User: How does this antibody Fv sit on its target, a globin domain-containing protein from Rhabditomorpha?

Target: MEDLHLTSEEKDMIKRSWKVLQKNLNQTAICIFEMIFTQSPDAKQLFPFMRISQSTKSREMEFHALRFMQVLESVVKFLNDPTMLNPLCDNLGRIHGRLSETRGFRTHHWSVFVECTLFHLRRVLAKENEFSELQLLDQTILCWRSILLALIERMKKFDEAPIVLLRAFSTH

Starting design: VH: QVQLQESGPGLVAPSQSLSITCTVSGFSLTDDDVNWVRQPPGKGLEWLGMIDDGGSTNYNSALKSRLSISKDNSKSQVFLKMNSLHTDDTARYYCAREDQLVLDYWGQGTTLTVSS VL: DIVLTQSPASLSASVGETVTITCRASGNIFFNLAWYQQKQGKSPQLLVYYASQLADGVPSRFSGSGSGTQYSLKINSLQPEDFGSYYCQHSILYPYTFGGGTKLEIK

Advisor: Light F30 lies against target S74, F78, L85 and L88, while light Y49, Y50 and Q53 gather around target F63. Heavy D33 pairs with target R98. Numbering is sequential along each chain. All structures and outcomes here are computed, not measured.

User: What does light F31→L do to binding strength?

Advisor: Predicted strength decreases, so the starting design stays. Leucine still meets target Q70, but light D56 loses its salt bridge to target R59. The broader ring may seat the binder better.

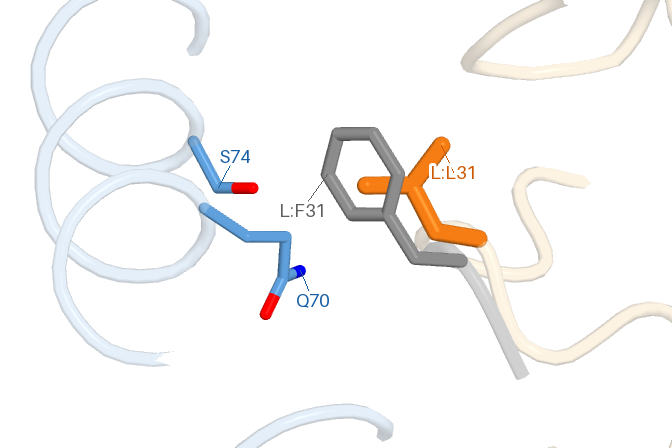
Light F31→L (old side chain gray, new orange) with target Q70 and S74 (blue). Each close-up shows one of several predicted models, with close polar atoms joined by dashes; only those that persist from model to model count as bonds in the text.

User: Does heavy L101→Q make the binder stickier?

Advisor: Yes, it is predicted stickier and becomes the running best. In this CDR-H3 position, glutamine keeps leucine's contact with target I95 and adds a hydrogen bond to target N91, which probably helps. Light Y50 also bonds to target Q70, though some packing on target L85 and P87 goes.

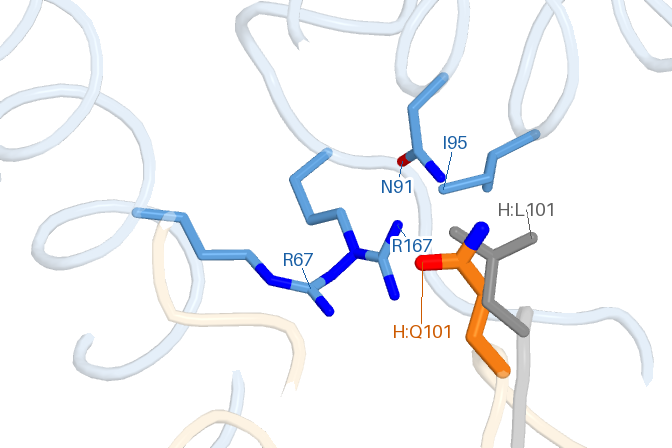
Heavy L101→Q with target N91 and I95.

User: Is heavy D52→E + light Y50→F + light Q53→M worth keeping?

Advisor: Yes, modelled binding improves, and all three carry forward. The longer glutamate forms a salt bridge with target R98, which aspartate only grazes. In CDR-L2, methionine spreads beyond target F63 to E62 and L66, while phenylalanine retains target F63 and R67. No replacement earns the credit alone.

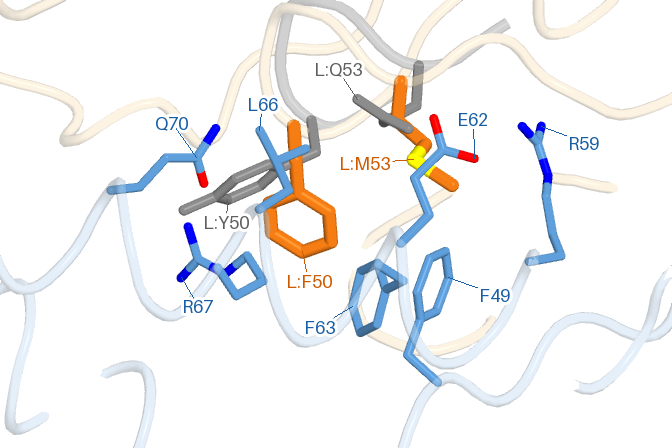
Light Y50→F + light Q53→M with target E62, F63, L66 and R67.

User: True or false: light Y94→F binds about as well as the running best.

Advisor: True, as predicted, and it is not adopted. Neither ring makes lasting contact with the target.

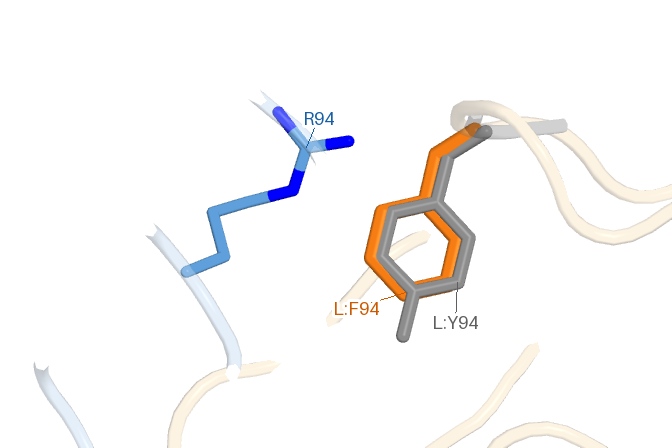
Light Y94→F with target R94.

User: Is heavy V102→Y + light N32→E + light S52→F good or bad news?

Advisor: Bad news: predicted binding falls sharply. Glutamate turns marginal contacts into bonds with target R67 and N91, but the light S91 and I92 backbones release target N91, and the light F50 backbone releases target Q70. Those losses may outweigh the gains. Neither new ring finds much to touch.

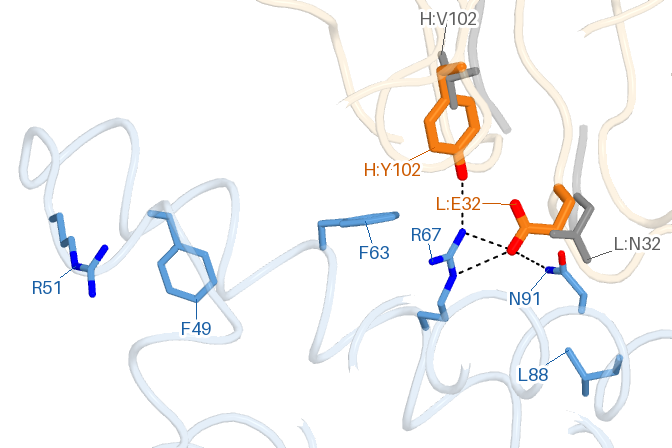
Light N32→E + heavy V102→Y with target F63, R67 and N91.

User: How does light F30→E + light F31→Y + light F50→E affect binding?

Advisor: Computed binding weakens greatly, and the variant has no reliable placement. Charges probably fit poorly where rings cover target F78, L85, L88 and F63, but the new contacts are unknown.

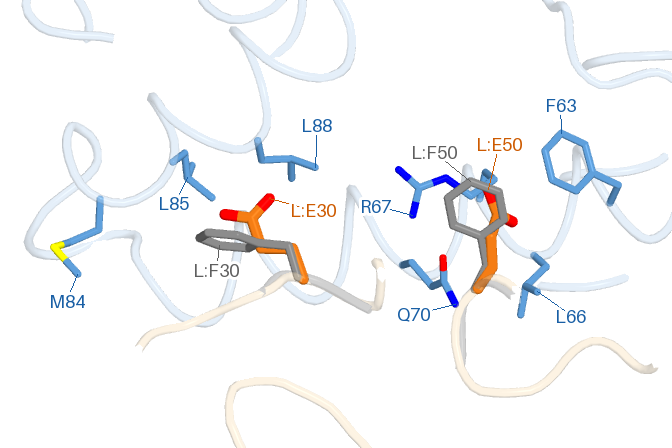
Light F30→E + light F50→E laid onto the earlier pose, with target F63, L85 and L88.

User: Is the binder stickier with heavy Q100→K + light F30→Y + light F50→Y?

Advisor: No, it is predicted less sticky, and it sits differently. Heavy 100 leaves target P48 for Q27, C31 and R123. Light 30 moves to target R122 and D138, and light 50 to the area around target F119. The shift obscures individual effects.

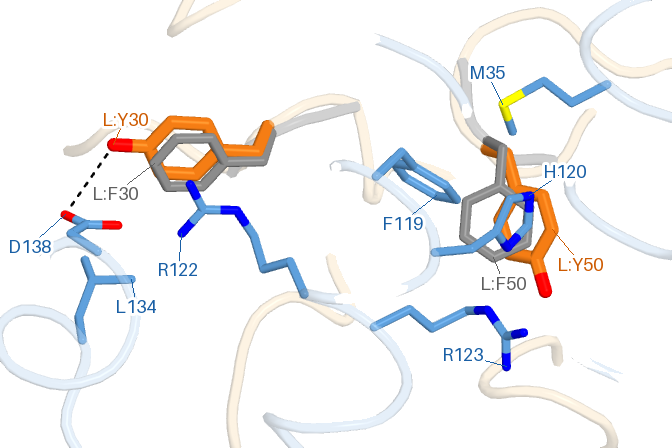
Light F30→Y + light F50→Y, the old binder laid onto the new pose, with target F119, R122 and D138.

User: Would heavy D99→S + heavy Q100→F + heavy Q101→D be worth adopting?

Advisor: Not especially; expected binding barely changes, so the running best stands. Phenylalanine reaches beyond target P48 to F49 and I95. Aspartate keeps the bond to target N91 but gives up I95, and serine remains peripheral. Gains and losses may cancel.

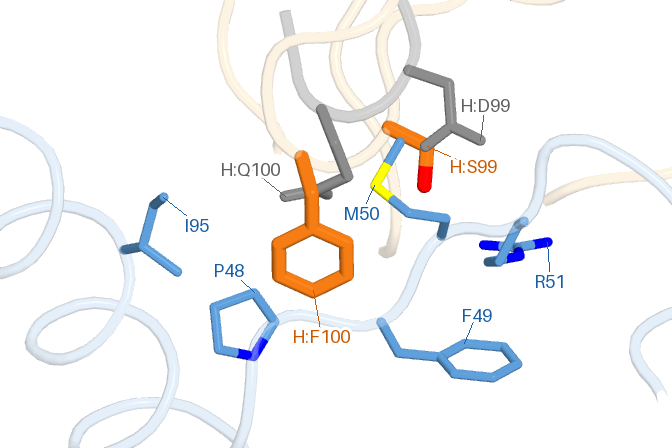
Heavy Q100→F + heavy D99→S with target P48, F49, R51 and I95.

User: True or false: heavy D53→S + heavy Q100→F + light N32→D matches the running best.

Advisor: False; it is predicted to bind far worse. Serine gives up the salt bridge to target R98, and heavy E52 loses its own too. Phenylalanine merely keeps target P48. Aspartate bonds to target R67 and N91, apparently without compensating.

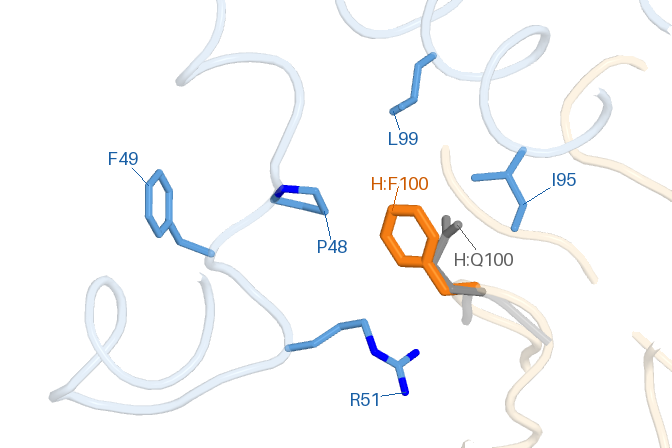
Heavy Q100→F with target P48, F49 and I95.

User: What is the news on heavy D33→E + heavy V102→L + light M53→E?

Advisor: Modelled binding suffers. Heavy 33 still pairs with target R98, and leucine gains target I52. Light 53 keeps target F63 but loses E62 and L66, perhaps because target E62 repels the new acid. Backbone bonds to target R59 and Q70 also disappear.

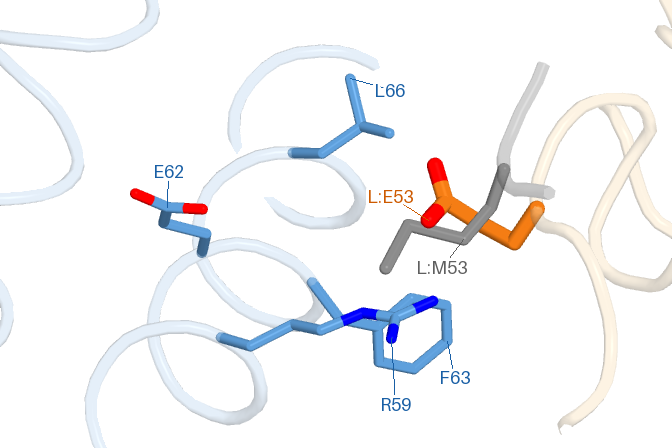
Light M53→E with target E62, F63 and L66.

User: Identify the impact of heavy D33→Q + heavy Q101→S + light Y49→N.

Advisor: Predicted strength is essentially unaffected, and nothing carries forward. Heavy 33 and 53 lose their salt bridges to target R98, serine drops the bond to target N91, and framework position light 49 recedes from target F63. Heavy Q100 picks up that ring, but the contacts do not explain why so much loss is tolerated.

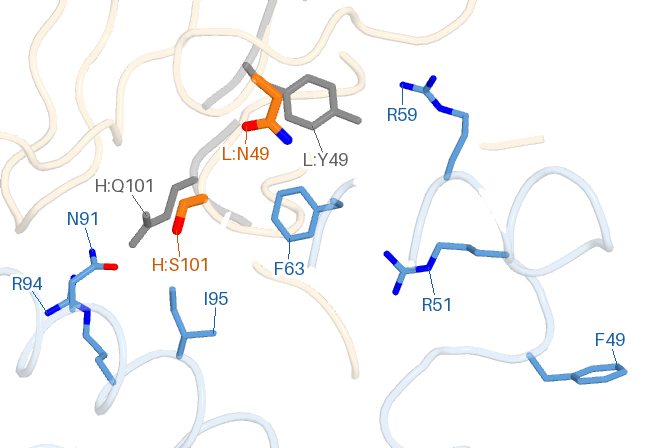
Light Y49→N + heavy Q101→S with target F63, N91 and I95.

User: Does heavy D99→S + light F31→G add stickiness?

Advisor: No, computed stickiness drops. Serine stays marginal, while glycine removes the ring resting on target Q70. Heavy V102 gains target I52 and the light F30 backbone bonds to target R67, but the missing ring plausibly matters more, consistent with the first step.

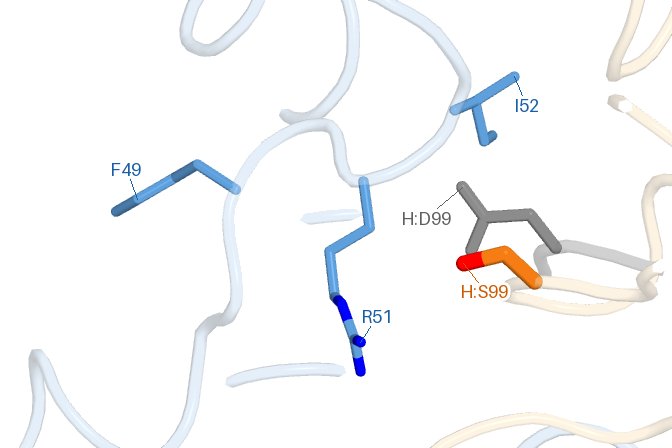
Heavy D99→S with target F49, R51 and I52.

User: Does heavy V102→I + light N28→L merit keeping?

Advisor: Yes, predicted binding improves, making this the running best. Isoleucine reaches target M50, where valine has no stable contact. Leucine in CDR-L1 settles against target F78, which asparagine only brushes. Either or both may help by burying hydrophobic surface.

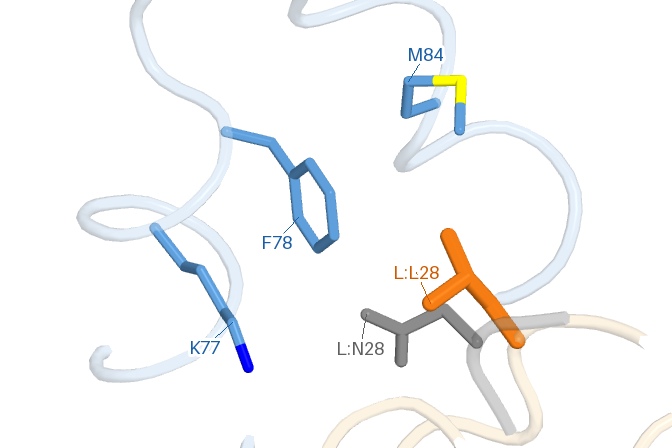
Light N28→L with target K77, F78 and M84.

User: True or false: heavy D99→E + heavy Q101→S + light F50→V binds like the running best.

Advisor: True, they are predicted about equal, so the running best stays. Glutamate preserves the hold that aspartate now has on target R51, and valine keeps phenylalanine's contacts with target F63, R67 and Q70. Serine loosens contact with target N91 and I95, again without evident net cost.

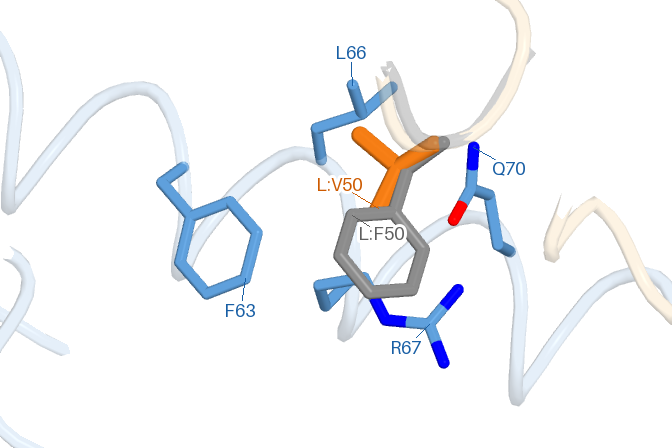
Light F50→V with target F63, R67 and Q70.

User: Good or bad news for heavy Q100→G + light F50→Y + light M53→L?

Advisor: Bad news: expected binding declines. Both light replacements preserve their contacts. Glycine loses glutamine's packing on target P48 and M50 and its bond to the target F49 backbone, making it the likeliest cause, though this step does not isolate it.

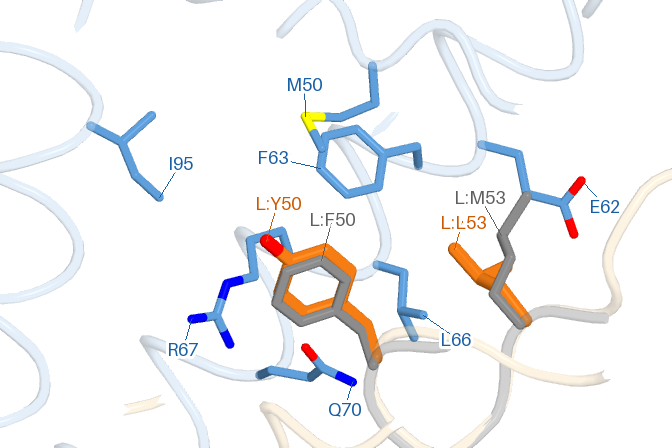
Light F50→Y + light M53→L with target E62, F63, L66 and R67.

User: True or false: light L93→R leaves binding about the same.

Advisor: True in the prediction, and it is not kept. Both side chains only skim target N91, and arginine also brushes target R94. A new light I92 backbone bond to target R94 may offset lost packing on target P48, I52 and S53.

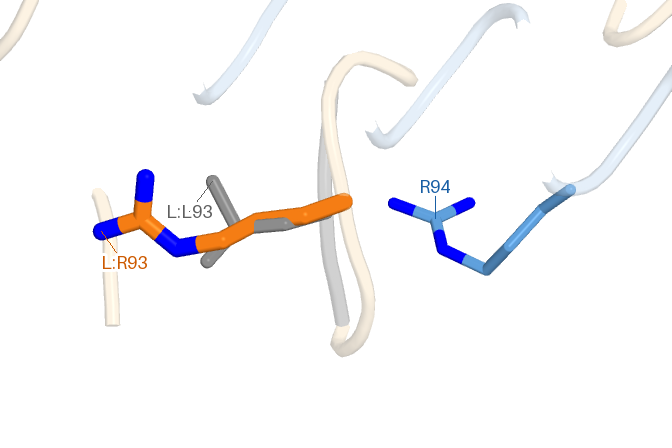
Light L93→R with target R94.

User: Which design is best overall?

Advisor: The one carrying heavy D52→E + heavy L101→Q + heavy V102→I + light N28→L + light Y50→F + light Q53→M. It is predicted to bind far better than the start, with a confidently modelled interface.

Final design: VH: QVQLQESGPGLVAPSQSLSITCTVSGFSLTDDDVNWVRQPPGKGLEWLGMIEDGGSTNYNSALKSRLSISKDNSKSQVFLKMNSLHTDDTARYYCAREDQQILDYWGQGTTLTVSS VL: DIVLTQSPASLSASVGETVTITCRASGLIFFNLAWYQQKQGKSPQLLVYFASMLADGVPSRFSGSGSGTQYSLKINSLQPEDFGSYYCQHSILYPYTFGGGTKLEIK

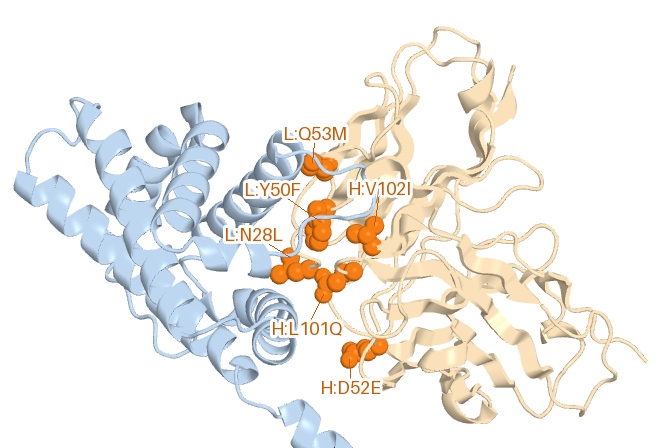
The final complex, with the target pale blue, the binder pale orange and changed side chains as orange spheres.

User: What does this target want from a binder?

Advisor: The predictions favor hydrophobic light-chain contacts alongside acidic heavy-chain contacts. Light L28 and F30 cover the target F78 patch, light F31 lays a ring on target Q70, and light F50 and M53 cover the target F63 patch. Acids at heavy 33, 52 and 53 meet target R98, and those at heavy 32 and 99 meet target R51.

In CDR-H3, they favor glutamines at heavy 100 and 101, which both pack and hydrogen-bond, and isoleucine at heavy 102 against target M50. Some combinations tolerate smaller residues at heavy 101 or light 50, and light 93 and 94 appear permissive.

They disfavor shrinking light F31. With less certainty, since these replacements come in groups, they also disfavor acids at light 30, 32, 50 or 53, glycine at heavy 100, and losing the heavy 52 and 53 salt bridges together.